Predicted effects of mutations in a nanobody against a YopX protein domain-containing protein

The target is a YopX protein domain-containing protein.

Target sequence: MKQIRLGDFIEVTERLDQESFFGQLIDIAPCIWARGDFLRLVDDAGNEVQVNTVNIDMINGTVVGEIIRNAHGFMYCEEKI

Starting nanobody, numbered sequentially rather than by an antibody scheme: QVQLVETGGGLVQPGGSLKLSCAASGSSGIFSAMGWYRQAPGKQRELVATMWKNGVTISEDSVKGRFTISRDNAKNTVYLQMNSLKPEDTAVYYCNAWDRESGTDGYWGQGTQVTVSS

The predicted pose of the binder on its target:
Amino acid sequence: MKQIRLGDFIEVTERLDQESFFGQLIDIAPCIWARGDFLRLVDDAGNEVQVNTVNIDMINGTVVGEIIRNAHGFMYCEEKI
Amino acid sequence: QVQLVETGGGLVQPGGSLKLSCAASGSSGIFSAMGWYRQAPGKQRELVATMWKNGVTISEDSVKGRFTISRDNAKNTVYLQMNSLKPEDTAVYYCNAWDRESGTDGYWGQGTQVTVSS
């Protein structure tokens, strides 16, 4: 598992359209109505964006198997085949 | 090769002020983001404040109203004006600069010690 902390810069690739962006992680919160957590980031144009972890395909070029929110931000690991 | 050098740390009494500076060398452009992080003994490094090149700022709730981040892009320098300092602000303060070319880690300075104690 790899730890990402608030203030870290990450590259996120979304599942639906395979589009990627860089963002600074500024918050993470549970989604109380559905699965996953909401990441709140600032992208490299300085705009705030929000993404649900269930919609994330890759983080920093790694295909994500699991994302776990914790007190410092979140941890993730590579998807097992 | 990018290098970041922090200055302005020191020992200060509670309620006092310090201004941190971080000068970047070896870059041909303006970084997308520059900011300050801090790490107290036995704790993890935490974000203090970031200023993006479009002027957007982000800061930790505990420092809002007390700390002000600013940039001088012509000098490739970021500042942190720290007012109303408290003992819990005691930490090593690190400068970070990030752009697309730096990768996910960005560039880090060596840190400067800030100690708030009577």

All structures and binding outcomes here are in silico predictions from a model, not measurements.

The first mutant, V56W, replaces a CDR2 valine of the nanobody that only grazes target G46. Predicted binding is reduced relative to the starting design, which remains the reference. The mutant cannot be placed on the target with confidence, so its contacts are unknown. A large, rigid indole may be hard to accommodate beside the G46 backbone.

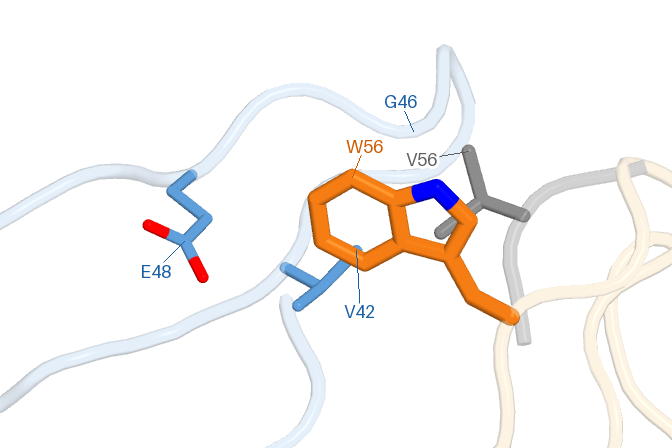
Close-up of V56W with target V42, G46 and E48, showing the old side chain in gray, the new one in orange and target residues in blue. These views use one predicted model apiece and draw its polar contacts as dashes; a bond that most other predictions lack is treated as absent in the text.

R100N and T104I both alter CDR3, where R100 lies against target F22 and forms a salt bridge with target D44, and T104 contacts target N60. The pair underperforms in silico and is dropped. No reliable complex emerges. Neutral asparagine cannot form the salt bridge, which is a likely cost, although the two mutations are not separated.

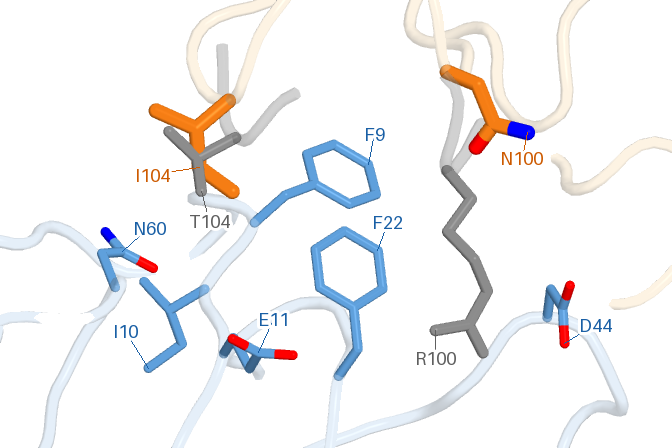
Close-up of T104I and R100N with target F9, I10, E11, F22, D44 and N60.

T104H changes only the threonine that rests on target N60. Predicted binding is essentially unchanged, and the reference stays. Histidine makes the same contact, suggesting that this position can hold a larger polar side chain without gaining from it.

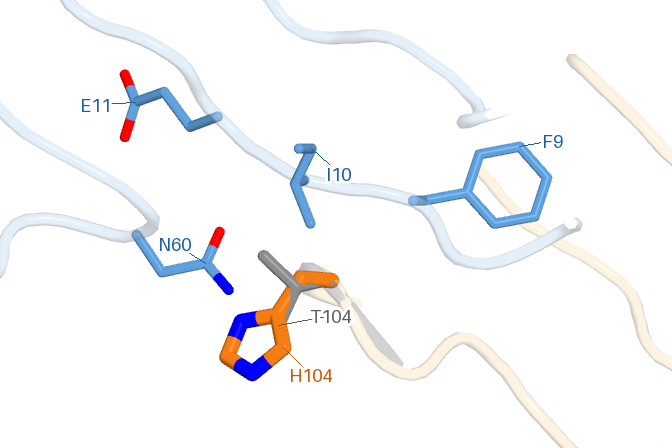
Close-up of T104H with target F9, I10, E11 and N60.

The next mutant combines S32D, N54Y and T104S. In the reference, S32 of CDR1 brushes target D44, N54 of CDR2 hydrogen bonds to the backbone of target A45, and T104 meets target N60. Predicted binding is greatly reduced, and the mutations are discarded. The binding mode is uncertain. An aspartate near D44 may be repelled, and tyrosine may be too long to keep the backbone hydrogen bond, but no single cause can be assigned.

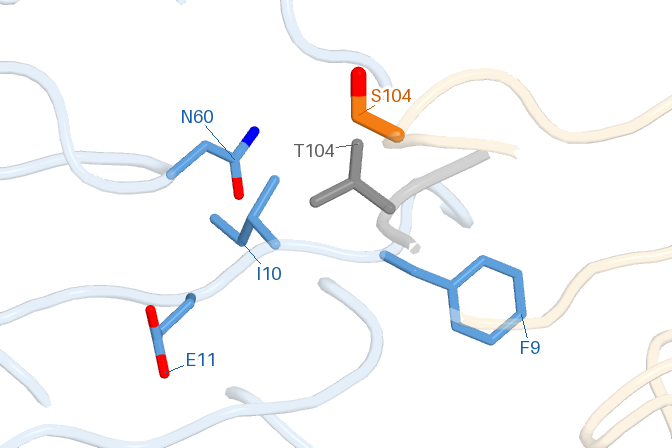
Close-up of T104S with target F9, I10, E11 and N60.

N96K lengthens a CDR3 residue that has only marginal contact with target F9. This mutant underperforms the reference in silico and is not kept. The model finds no dependable placement for it. One possibility is that a charge is poorly tolerated beside the hydrophobic ring of F9.

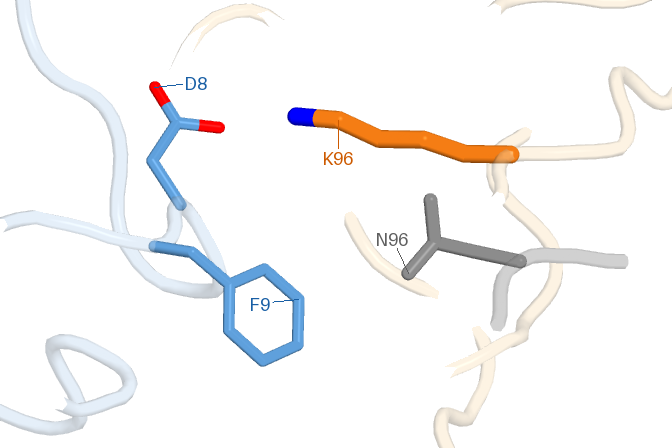
Close-up of N96K with target D8 and F9.

T50V, N54L and I58F are introduced together in CDR2. T50 lies against target Q24 and hydrogen bonds to it, N54 bonds to the backbone of target A45, and I58 covers target I26 and V42. The result is a large reduction in predicted binding, so the reference stands. The complex is poorly defined. Valine and leucine side chains cannot make either hydrogen bond, and phenylalanine may crowd I26, so any of the three could contribute.

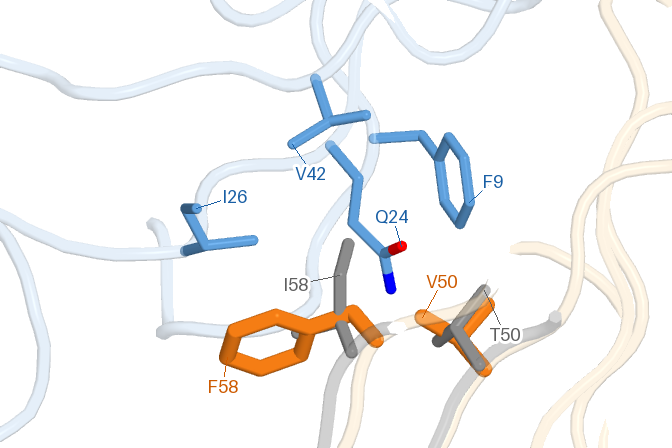
Close-up of I58F and T50V with target F9, Q24, I26 and V42.

G29F and I58V pair a CDR1 position that has no persistent target contact with the isoleucine lying on target I26 and V42. Predicted binding is improved, and this double mutant becomes the reference. F29 also stays clear of the target, while V58 keeps I26 and gives up V42. Elsewhere, nanobody T104 gains contact with target F9. The shorter side chain at 58 may let the nanobody settle differently, or F29 may shape CDR1, but the contacts do not show which matters.

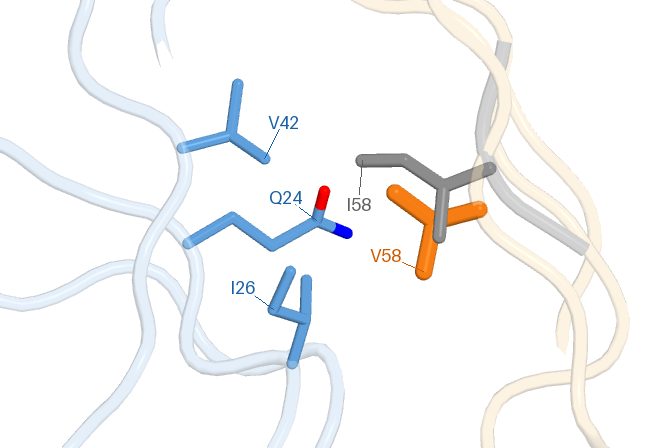
Close-up of I58V with target Q24, I26 and V42.

T50F and R100G replace the threonine that hydrogen bonds to target Q24 and the arginine that engages target F22 and D44. The mutant underperforms by a wide margin in silico and is set aside. Its position on the target is unresolved. Phenylalanine puts bulk where a small hydroxyl group met Q24, and glycine removes the salt bridge while loosening the loop. Either could explain the loss.

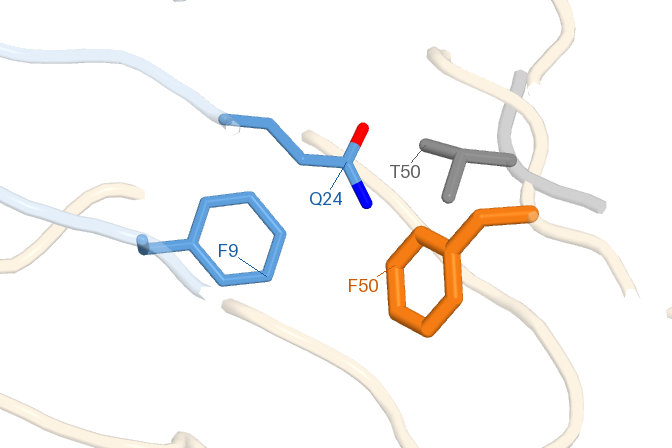
Close-up of T50F with target F9 and Q24.

W52D substitutes a CDR2 tryptophan that spreads over target F9, V42, D43, D44 and G46 and hydrogen bonds to target Q24. With this mutation alone, predicted binding is sharply reduced, and the reference is retained. No trustworthy pose is obtained. Aspartate probably leaves the hydrophobic surface of F9 and V42 uncovered while bringing negative charge close to D43 and D44.

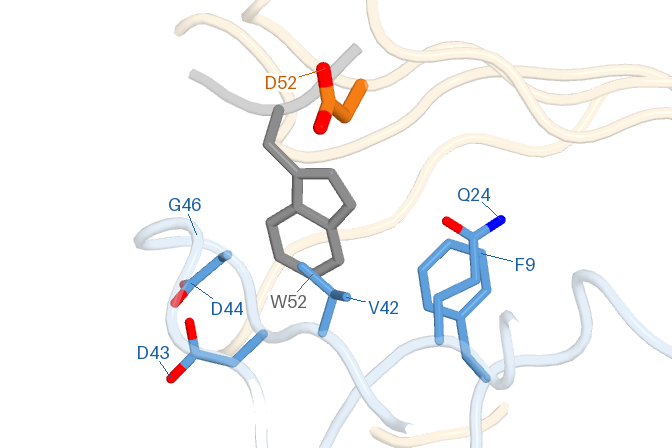
Close-up of W52D with target F9, Q24, V42, D43, D44 and G46.

S32L, A33L and T104N follow. S32 skims target D44, its CDR1 neighbor A33 sits against target F9, and T104 now contacts target F9, I10 and F22. This combination is also rejected, with predicted binding greatly reduced. The model cannot settle on a binding mode. Leucine may not fit where alanine approaches F9 so closely, though the other two mutations could share the responsibility.

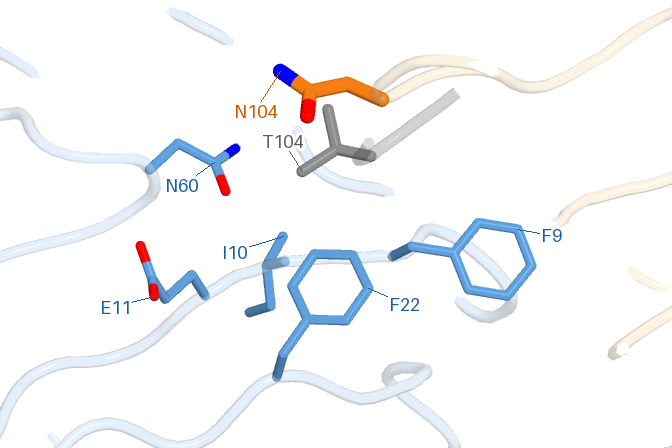
Close-up of T104N with target F9, I10, E11, F22 and N60.

S32T and T104P revisit the serine at the edge of target D44 and the threonine on target F9, I10 and F22. In silico, the mutant underperforms substantially and is not carried forward. T32 makes fuller contact with D44, but P104 retains only a glancing contact with F9. Nanobody W52 also loses target G46, and nanobody W98 loses target D44. Proline restricts the backbone and may distort CDR3, although an effect of T32 cannot be excluded.

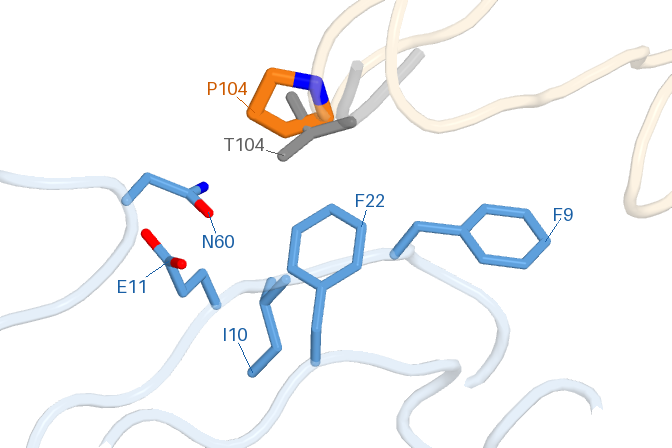
Close-up of T104P with target F9, I10, E11, F22 and N60.

W52F and N96D alter the tryptophan spanning target F9, Q24, V42, D43, D44 and G46 and the asparagine just within reach of target F9. Predicted binding is strongly reduced, leaving the reference in place. The mutant has no well-defined pose. Phenylalanine keeps an aromatic ring but cannot hydrogen bond to Q24, while D96 adds charge near F9, as K96 did. This mutant alone cannot distinguish the two effects.

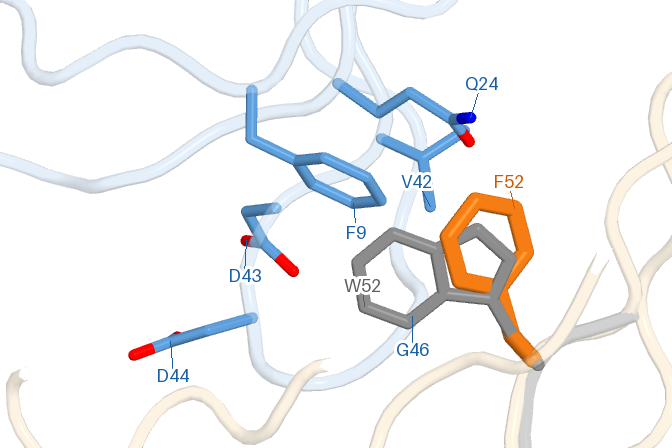
Close-up of W52F, laid onto the earlier design's pose, with target F9, Q24, V42, D43, D44 and G46.

W52Y changes the same tryptophan, with its broad contact and hydrogen bond to target Q24, and nothing else. It outperforms the reference in silico and replaces it. Y52 keeps the hydrogen bond and the contacts with target V42 and G46, but no longer reaches target F9, D43 or D44. Nanobody S32 now rests against D44. A smaller aromatic ring may fit this site more easily and let CDR1 approach, even though the ring itself touches less of the target.

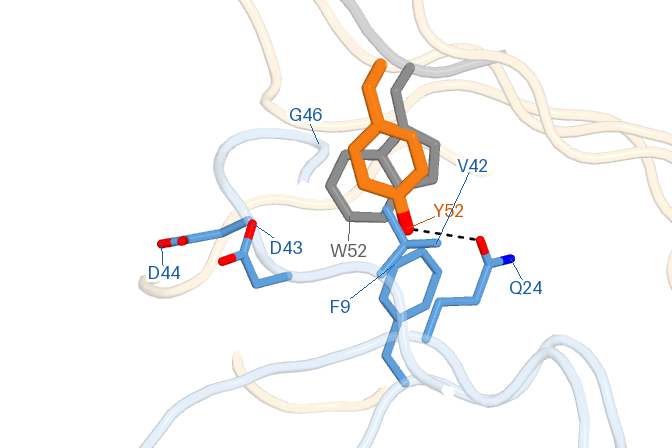
Close-up of W52Y with target F9, Q24, V42, D43, D44 and G46.

I30T, Y52F and V56K are applied together. I30 in CDR1 has no lasting target contact, Y52 hydrogen bonds to target Q24 and touches target V42 and G46, and V56 grazes G46. Predicted binding is improved, and all three mutations enter the reference. T30 remains off the interface. F52 lacks the hydrogen bond but lies against target F9, Q24, V42 and G46, and K56 runs along V42 and G46 to form a salt bridge with target E48. Nanobody N54 gains contact with G46 and a hydrogen bond to its backbone, while nanobody T104 loses target F22.

The salt bridge is a plausible source of the gain, since flexible lysine offers a charge that tryptophan at 56 could not, but no mutation is isolated here. Phenylalanine is evidently acceptable at 52 in this setting, which points toward N96D as the likelier problem in the earlier pair.

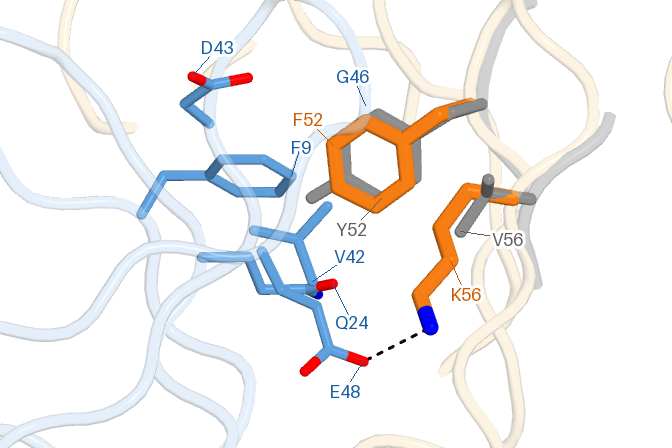
Close-up of Y52F and V56K with target F9, Q24, V42, D43, G46 and E48.

F52W and G103E restore tryptophan in place of the ring on target F9, Q24, V42 and G46, and replace a CDR3 glycine that lightly touches target F22. Predicted binding is heavily reduced, and neither mutation is kept. W52 recovers its original contacts, including the Q24 hydrogen bond, while E103 makes no consistent contact. Nanobody S32 loses target D44, and nanobody N54 loses its bond to the G46 backbone. In the framework, Q44 trades packing against target R5 for a hydrogen bond to it and touches target H72. The larger ring may displace neighboring contacts, consistent with the W52Y result, but losing glycine could also strain CDR3.

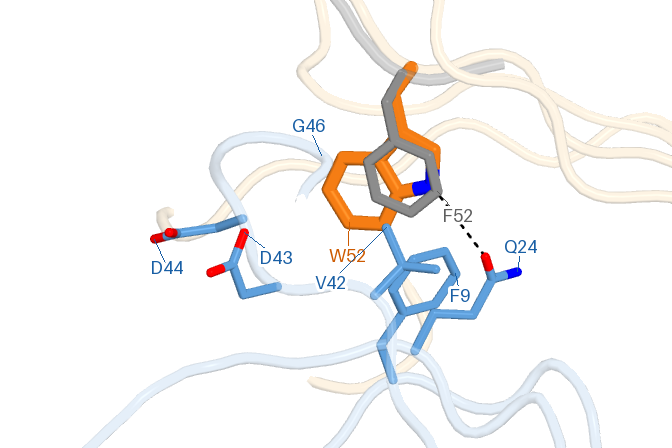
Close-up of F52W with target F9, Q24, V42, D43, D44 and G46.

T50K and T104Y enlarge two threonines, the first hydrogen bonded to target Q24 and the second now resting on target I10. The mutant underperforms severely in silico, and the reference holds. Its pose is too uncertain to yield contacts. Lysine is probably too long for the space at Q24, though the tyrosine may also contribute.

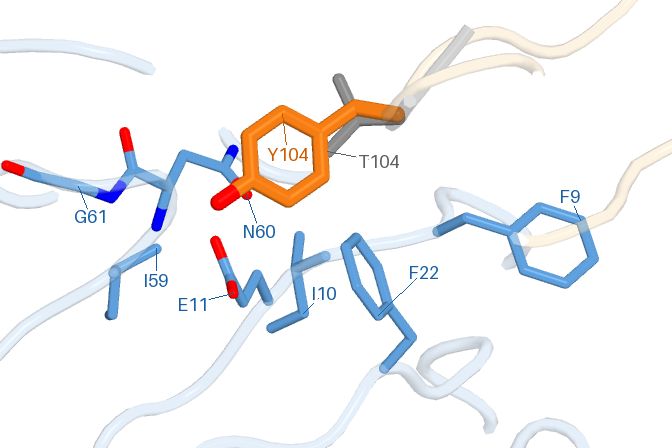
Close-up of T104Y, laid onto the earlier design's pose, with target F9, I10, E11, F22, I59, N60 and G61.

The best design carries G29F, I30T, W52F, V56K and I58V. Its predicted binding is greatly improved over the start, and its interface is modelled with moderate confidence.

Final nanobody sequence: QVQLVETGGGLVQPGGSLKLSCAASGSSFTFSAMGWYRQAPGKQRELVATMFKNGKTVSEDSVKGRFTISRDNAKNTVYLQMNSLKPEDTAVYYCNAWDRESGTDGYWGQGTQVTVSS

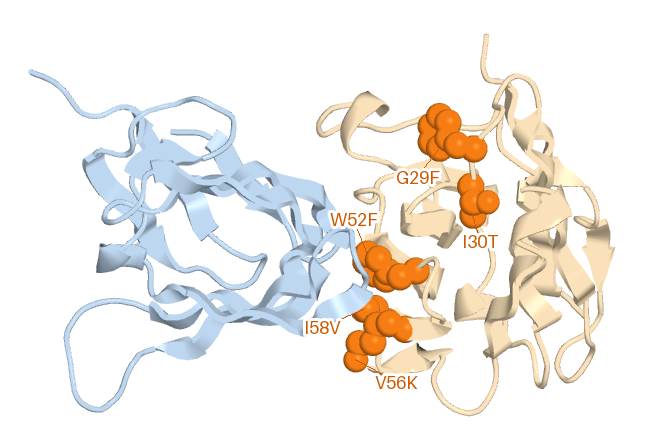
The whole final complex, with the target in pale blue, the nanobody in pale orange and the side chains that differ from the start as orange spheres.

For this target, the predictions favor a nanobody that covers the exposed strand residues with well-fitted hydrophobic groups and meets the nearby acidic residues with positive charges. A33, F52 and W98 surround target F9, with W98 also reaching target F22 and D44, and V58 covers target I26. Position 52 appears to need an aromatic ring, with tyrosine or phenylalanine preferred to tryptophan. R100 pairs with target D44, and K56 with target E48. Small polar side chains suit position 50, which bonds to target Q24, and position 54, which bonds to the backbone of target A45 and G46. The framework adds Y37 at target G7 and Q24, L47 at G7 and Q44 at target R5, although these and W98 are never varied.

The predictions disfavor aspartate at 52, tryptophan at 56 and lysine at 96, each tested alone. Evidence from combined mutations also argues, less firmly, against replacing T50, N54 or R100, enlarging A33, placing aspartate at 32 or 96, and putting glutamate at 103 or proline at 104.